Mutations in a minibinder directed at an RNase A-like protein from Dorea

The target was an RNase A-like domain-containing protein from Dorea.

Target sequence: MGYREYEKKLEYYQKLYDKTYMKIFFASLGDFGHMDEFHINMSNYKLKERLVKNDKEKKLKMASSFYGQKEEILKMTQDLLVDSAEELAEYMADEDDDEPWILMGNLSNNVTGRAFLRDRSHDWKEGPLTCSRFIIAIQKNHDGERFHVTSCYPVF

Starting binder sequence: MEEIVRRFDKLLDEFERVAEEKGVSLKDRVRRKSRIIALFAEVLLNPDLPPEEISKILEEAREEIDKL

Here is the predicted structure of the unmutated complex.
Amino acid sequence: MGYREYEKKLEYYQKLYDKTYMKIFFASLGDFGHMDEFHINMSNYKLKERLVKNDKEKKLKMASSFYGQKEEILKMTQDLLVDSAEELAEYMADEDDDEPWILMGNLSNNVTGRAFLRDRSHDWKEGPLTCSRFIIAIQKNHDGERFHVTSCYPVF
Amino acid sequence: MEEIVRRFDKLLDEFERVAEEKGVSLKDRVRRKSRIIALFAEVLLNPDLPPEEISKILEEAREEIDKL
């Protein structure tokens, strides 16, 4: 009985999140995860400035950015989500899972990544460092039927 | 940092290998892999963590594999 209810929810989300729907859906989202504001083609100055502005609370320890054609960067991140549609259906069907879902992918050939790290002395000696991967973080909305991308950024 | 990244990469490779070998369901693979990646992100976002805290996080990631 319980597993049959799970299977009905899974079937619902599998139909909802097929690869064709995901392509159309993400093409209409534009810049998700605050990428355009913080993570696409940011100058070294902008990355360092972001770390400085958050220094008093010491909340932000890394600032990173993708580099390349914006369309290529967005396609790369969207492709990871589209290729993960079966996993997204499992995540959404599991009503007991209220944790963020974290995905990781490799940078495509036409995209590079760069990061600066804060140290305790507020010295920027830890940059620029080359990134080779990226993370997408997803959370369920409070209604339990929708989701949103909370962050998407390059990492080492 | 490169050493830490290498260790997480090895853990993720081992996770995939063990999960495939044991026939772990997609539901369980999704949840556990996400936890390992979240632990990895925690280290990357907190580069001044003491070595013993980093070791504890790596051990938590290992435990996700051991539970498969």

All structures and outcomes were predictions drawn from computed interface scores, with no experimental measurement.

1. The binder mutations Lys27His, Ser34Phe and Arg35Tyr, all in helix 2, gave a design far inferior by the score to the starting one, which remained the working design. Lys27 had rested against the target's Tyr6 and Asp94, Ser34 had hydrogen-bonded to the backbone of its Ile102, and Arg35 had lacked a steady partner. The mutant could not be placed reliably. Phenylalanine cannot make serine's side-chain hydrogen bond, one plausible cause among the combined changes.

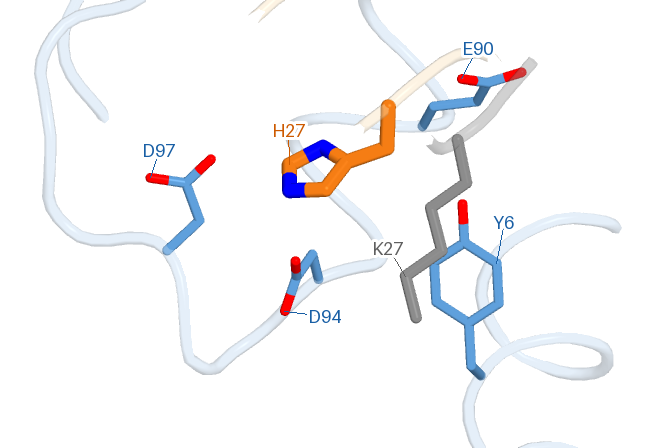
Lys27His beside target Tyr6, Glu90, Asp94 and Asp97, with the old side chain gray, the new one orange and target residues blue. In every panel, a dashed line is a polar contact in that particular model; some don't hold up in repeat predictions, and the text doesn't count them.

2. With Leu12Gln, Arg31Glu and Leu45Ala, computed binding went down sharply, and no dependable complex emerged. In helix 2, Arg31 had formed salt bridges with Asp97 and Glu99 in a target loop, so a glutamate there probably turned attraction into repulsion. The other mutations disturbed Leu45's packing on target Met62 and a faint contact between Leu12, in helix 1, and target Met104.

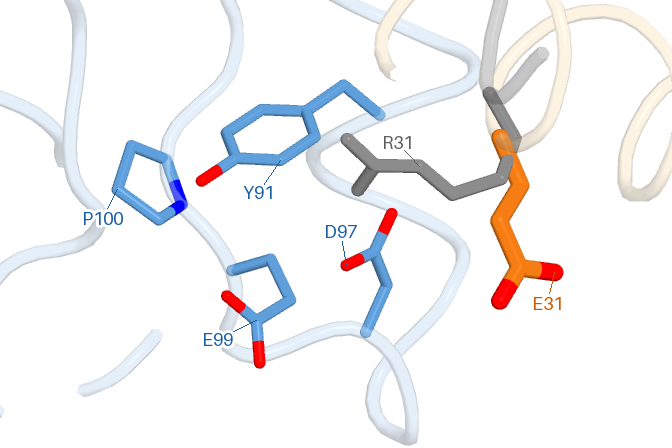
Arg31Glu with target Tyr91, Asp97, Glu99 and Pro100.

3. The design carrying Leu26Glu and Pro47Gly ranked far lower, and its position on the target was uncertain. Leu26, in helix 2, had lain against the target's helical Glu86, Glu87 and Glu90, an unpromising setting for another negative charge. Pro47 had only grazed target Lys61, Leu117 and Arg118, although glycine may also have loosened that binder loop.

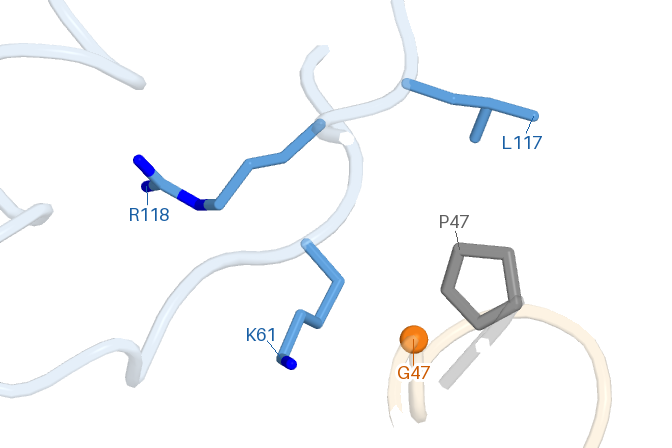
Pro47Gly, overlaid on the earlier pose, with target Lys61, Leu117 and Arg118.

4. Val30His and Ser34Trp had a strongly negative predicted effect, leaving no trustworthy pose. Val30, in helix 2, had packed against target Glu87 and Trp101, and histidine made this position more polar. One turn along, tryptophan removed the hydroxyl that had reached the backbone of target Ile102. As in design 1, a large ring may have been too bulky so close to the target strand.

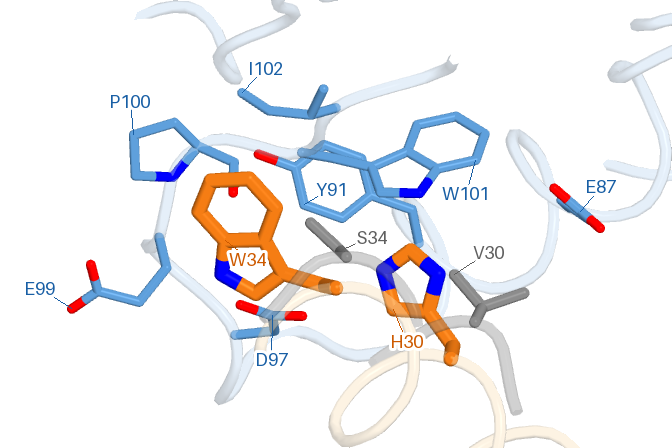
Ser34Trp and Val30His near target Glu87, Tyr91, Trp101 and Ile102.

5. The modelled interface deteriorated with Leu26Pro, Leu45His and Pro47Ser. His45 kept the contact with target Met62 and added packing and a hydrogen bond to Tyr153, while Ser47 bonded to the backbone of target Arg118. However, Pro26 only brushed Glu90, where leucine had covered the target's glutamate cluster, and binder Ile37 lost target Leu103. The lost packing apparently outweighed the new hydrogen bonds.

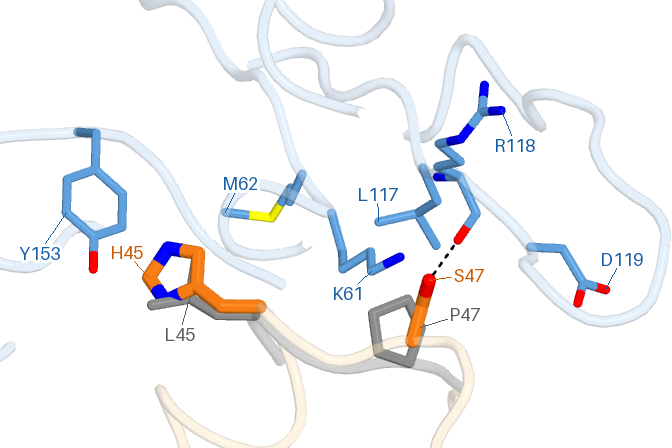
Leu45His and Pro47Ser near target Met62, Arg118 and Tyr153.

6. Asp9Ala, Leu12Ile and Leu44Arg together ranked far below the working design, with no reliable placement. Alanine could not continue the salt bridge from Asp9, in helix 1, to target Arg133. Arginine brought a charge to where Leu44, in helix 2, had met the target's hydrophobic Val155 and Phe156. Either change seemed a likelier cause than the conservative exchange at the marginal position 12.

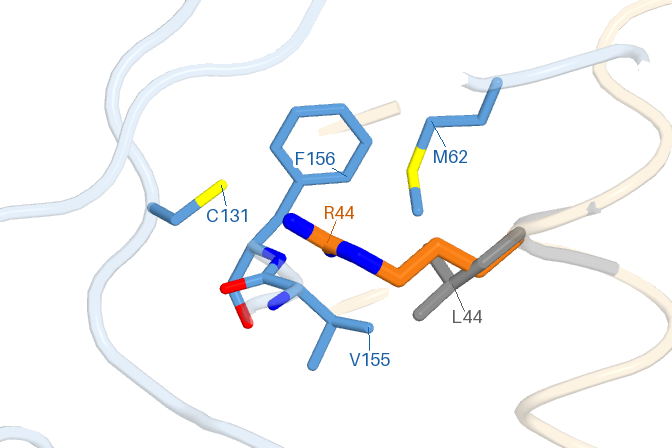
Leu44Arg, overlaid on the earlier pose, with target Met62, Val155 and Phe156.

7. Val5Lys, Val18Ile and Leu49Tyr left computed binding essentially unchanged, and they were not kept. In helix 1, Val5 had just reached target Arg133 and Phe156, whereas lysine packed on Phe156, presumably through its hydrocarbon stem. Binder positions 18 and 49 had no steady target contact before or after, consistent with the neutral result.

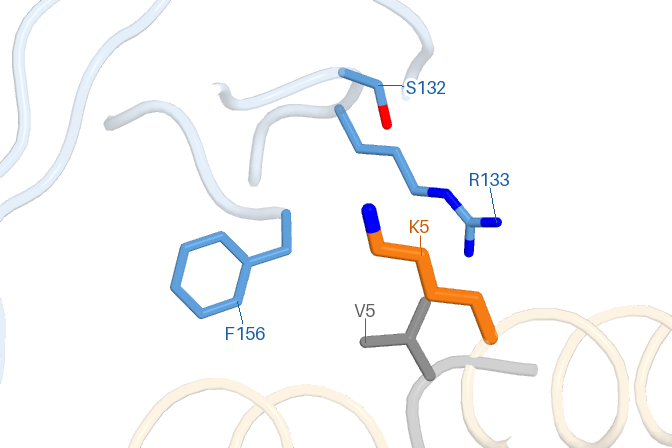
Val5Lys with target Ser132, Arg133 and Phe156.

8. Leu26Pro and Pro47Ser, this time with Leu45 intact, were inferior by the score, and the pose was uncertain. The deficit of design 5 therefore did not require His45. Suspicion fell mainly on Pro26, since leucine had packed against the target's glutamate cluster and proline is shorter and constrains the backbone. The original Pro47 had made only glancing contacts.

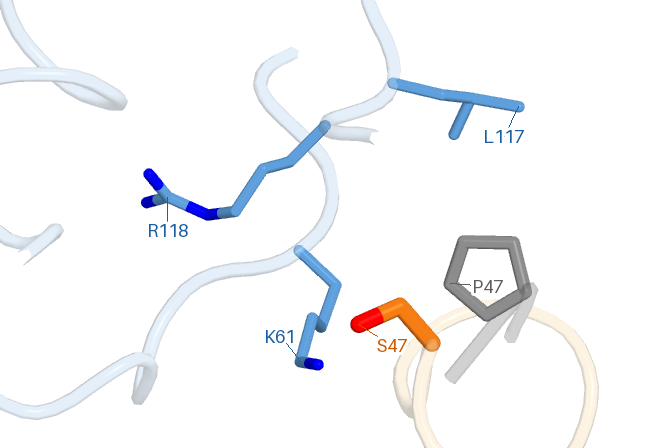
Pro47Ser, overlaid on the earlier pose, with target Lys61, Leu117 and Arg118.

9. The predicted effect of Arg29Gln and Ile37Lys, both in helix 2, was negative. Position 29 had no steady partner in either form. Ile37 had spanned Ile102, Leu103 and Met104 of a target strand, but lysine retained only Met104, and binder Leu26 lost target Glu87. A flexible, charged side chain appeared to cover this nonpolar stretch poorly.

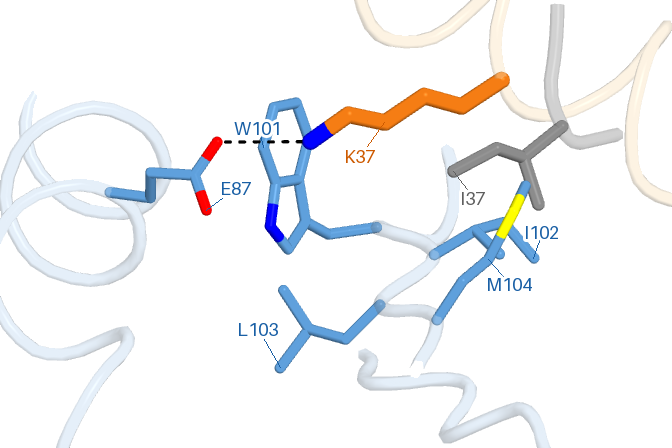
Ile37Lys with target Ile102, Leu103 and Met104.

10. With Val30Ile and Ile37Leu, the design ranked lower. Ile30 kept valine's contacts with target Glu87 and Trp101 and added Glu90, while Leu37 met the same strand residues as isoleucine had. The contacts did not explain the decline. Side-chain shape may have mattered at either position, even with hydrophobic character preserved.

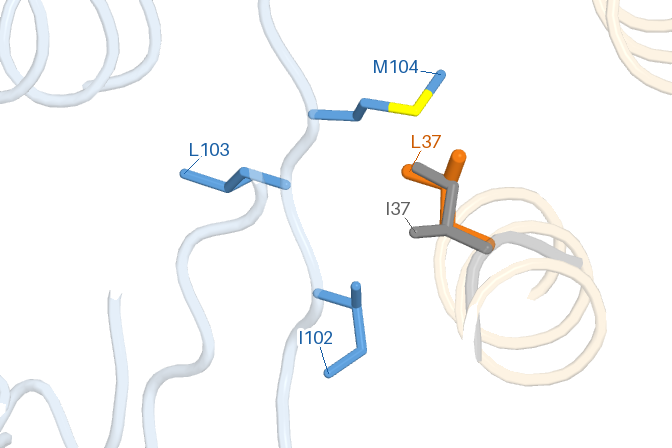
Ile37Leu with target Ile102, Leu103 and Met104.

11. With Val30Phe and Leu45Asn, the design ranked higher and became the working design. Phe30 retained target Glu87 and Trp101 and extended to Glu90 and Tyr91, placing a ring among aromatic residues and the nonpolar stems of glutamates. Asn45 only skimmed target Lys61, Met62 and Tyr153, giving up leucine's packing on Met62, and binder Lys27 lost target Tyr6. The wider reach of Phe30 was the likelier source of the gain, although neither mutation was tested alone.

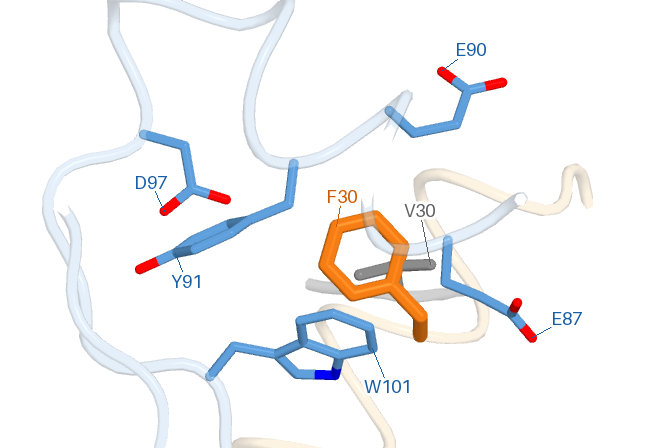
Val30Phe with target Glu87, Glu90, Tyr91 and Trp101.

12. Leu26Tyr and Ala41Phe sent computed binding far below that of the new working design, and no convincing pose was found. Ala41, in helix 2, had lightly touched target Ile135 and Tyr153, and may have had too little room for a ring. Tyrosine could equally have upset the fit that Leu26 had made against the target's glutamates.

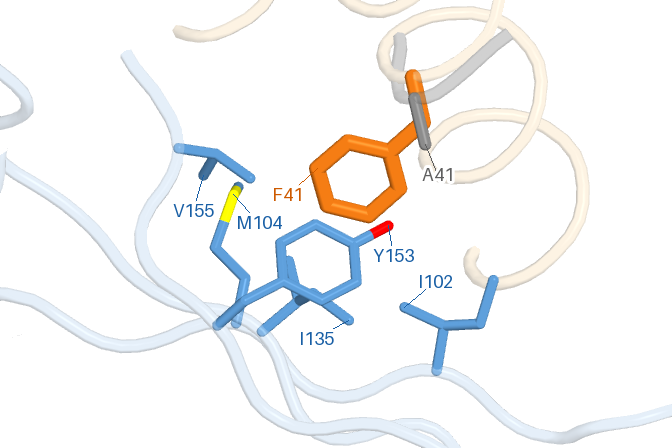
Ala41Phe near target Met104, Ile135 and Tyr153.

13. Under Val5Lys, Leu26Pro and Phe30Arg, the modelled interface deteriorated greatly. Arg30 kept phenylalanine's partners and added salt bridges to target Asp94 and Asp97. Lys5 kept target Phe156, packed on Arg133 and hydrogen-bonded to Ser132. Yet Pro26 again only brushed target Glu90, and binder Arg31 gained a salt bridge to target Asp94 while losing Glu99 and the Pro100 backbone. The new polar contacts apparently could not offset the loss of the leucine, the aromatic ring and Arg31's former arrangement.

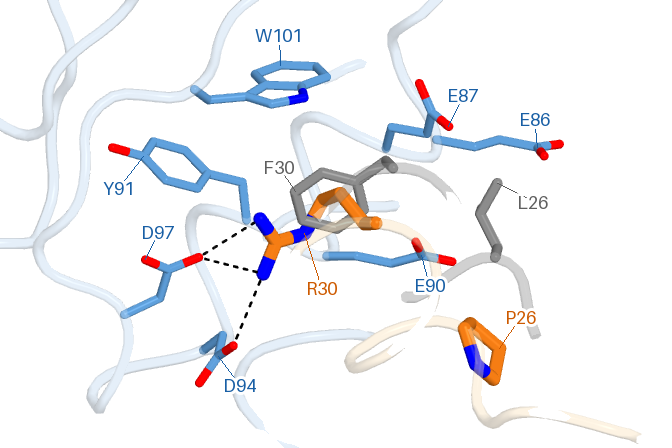
Phe30Arg and Leu26Pro near target Glu90, Tyr91, Asp94, Asp97 and Trp101.

14. The pair Ala38Thr and Leu44Glu, in helix 2, was far inferior by the score. Thr38, like alanine, made only slight contact with target Ile102. Glu44 still lay against target Val155 and Phe156 and hydrogen-bonded to the latter's backbone, but holding a charge on that nonpolar surface was probably costly. Contacts also shifted at the helix's other end, where, despite some gains, Leu26 lost target Glu86 and Glu87 and Phe30 lost target Tyr91.

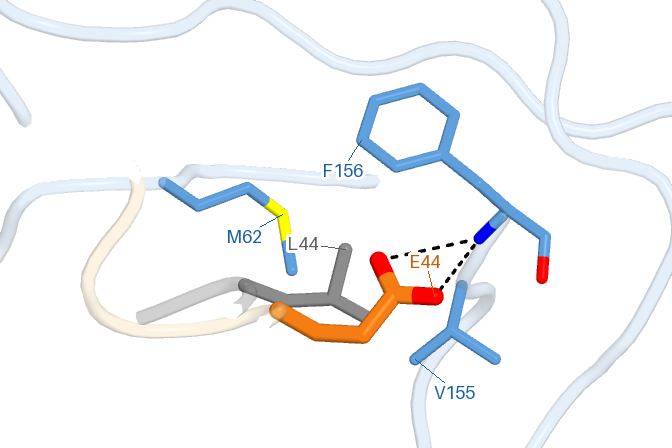
Leu44Glu with target Met62, Val155 and Phe156.

15. Val5Leu, Asp9Asn and Arg35Thr lowered computed binding steeply, and the binder could not be positioned with confidence. In the working design, Val5 had packed on target Phe156, Asp9 had paired with target Arg133, and Arg35 with target Glu99. The neutral replacements at positions 9 and 35 could not form those salt bridges, which plausibly accounted for much of the drop.

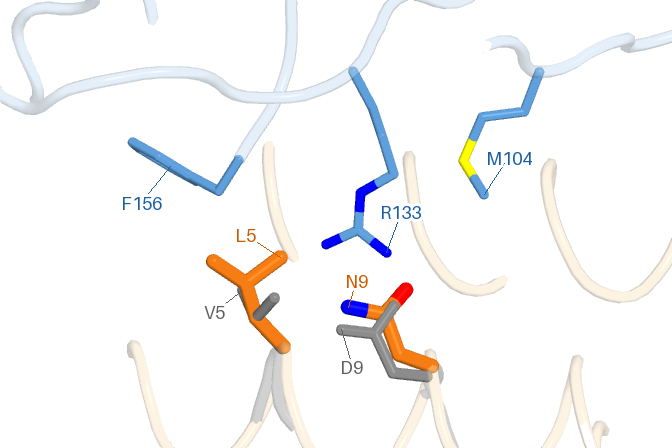
Val5Leu and Asp9Asn, overlaid on the earlier pose, with target Met104, Arg133 and Phe156.

16. The predicted effect of Met1Phe, Phe30Ile and Phe40Asp was strongly negative, with no dependable pose. Met1, at the binder's amino terminus, had rested on target Phe156. In helix 2, isoleucine removed the ring that had reached target Tyr91, and aspartate put a charge where Phe40 had covered target Met104. The loss of aromatic packing was a reasonable explanation, but the individual contributions remained unresolved.

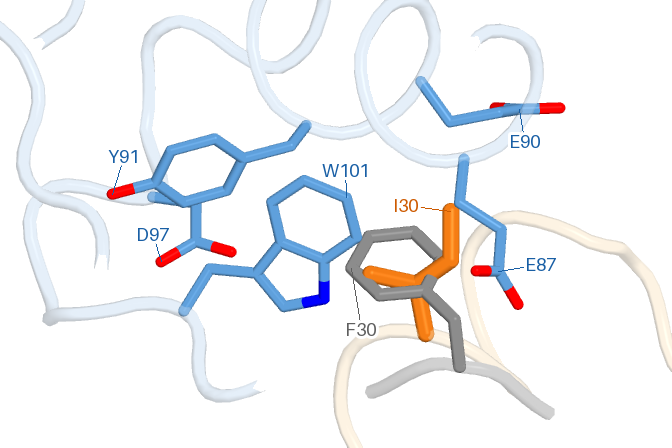
Phe30Ile with target Glu87, Glu90, Tyr91 and Trp101.

17. With Ala41Val, Pro47Ser and Leu58Phe, the modelled interface improved, and these mutations were kept. Val41 only grazed target Tyr153, Ser47 exchanged proline's packing on target Lys61 for a faint touch of Leu117, and position 58, in helix 3, still had no steady partner. The gains lay elsewhere: binder Phe8 now packed on target Met104 and Arg133, and binder Leu44 on target Met62, although binder Ile37 lost target Ile135. The binder may have settled differently, but no single mutation could be credited.

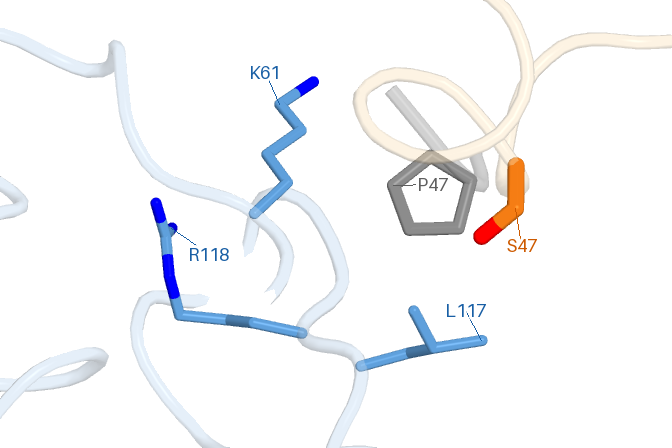
Pro47Ser with target Lys61, Leu117 and Arg118.

Design 17 was the best overall. Carrying Val30Phe, Ala41Val, Leu45Asn, Pro47Ser and Leu58Phe, it ranked far above the starting design and had a confidently predicted interface.

Final binder sequence: MEEIVRRFDKLLDEFERVAEEKGVSLKDRFRRKSRIIALFVEVLNNSDLPPEEISKIFEEAREEIDKL

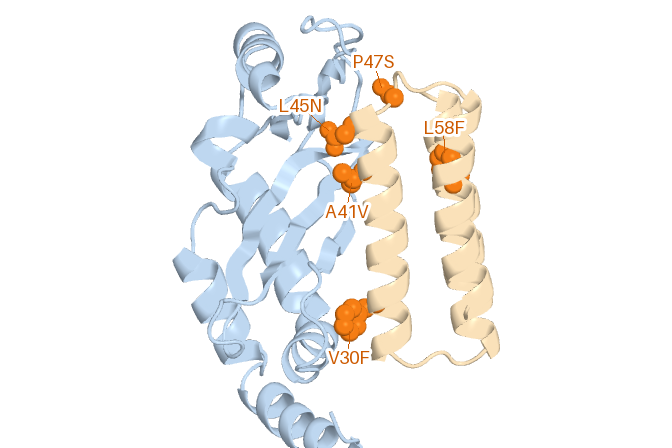
The final complex, with the target pale blue, the binder pale orange and side chains that differ from the start shown as orange spheres.

The predictions favored a binder whose helix 2 laid well-fitting hydrophobic side chains along the target. These were leucine at 26 against Glu86, Glu87 and Glu90, phenylalanine at 30 against Tyr91 and Trp101, isoleucine at 37 on the Ile102 to Met104 strand, phenylalanine at 40 on Met104, and leucine at 44 against Met62, Val155 and Phe156. The binder's Met1, Val5 and Phe8 extended this packing over target Phe156 and Met104.

The favored polar contacts complemented the target's charges. Binder Lys27, Arg31 and Arg35 faced the acidic loop bearing Asp94, Asp97 and Glu99, while binder Asp9 and Asp48 paired with target Arg133 and Arg120, respectively. A small serine at 34 hydrogen-bonded to the backbone of target Ile102. Binder positions 45 and 47 accepted small polar residues.

Because the mutations came in groups, the cautions were inferences. The predictions disfavored designs with charges at the packing positions 26, 30, 37, 40 and 44, proline at 26, large rings at 26, 34 or 41, or salt bridges removed at 9, 31 or 35. They favored preserving the close nonpolar fit over trading it for extra hydrogen bonds or salt bridges.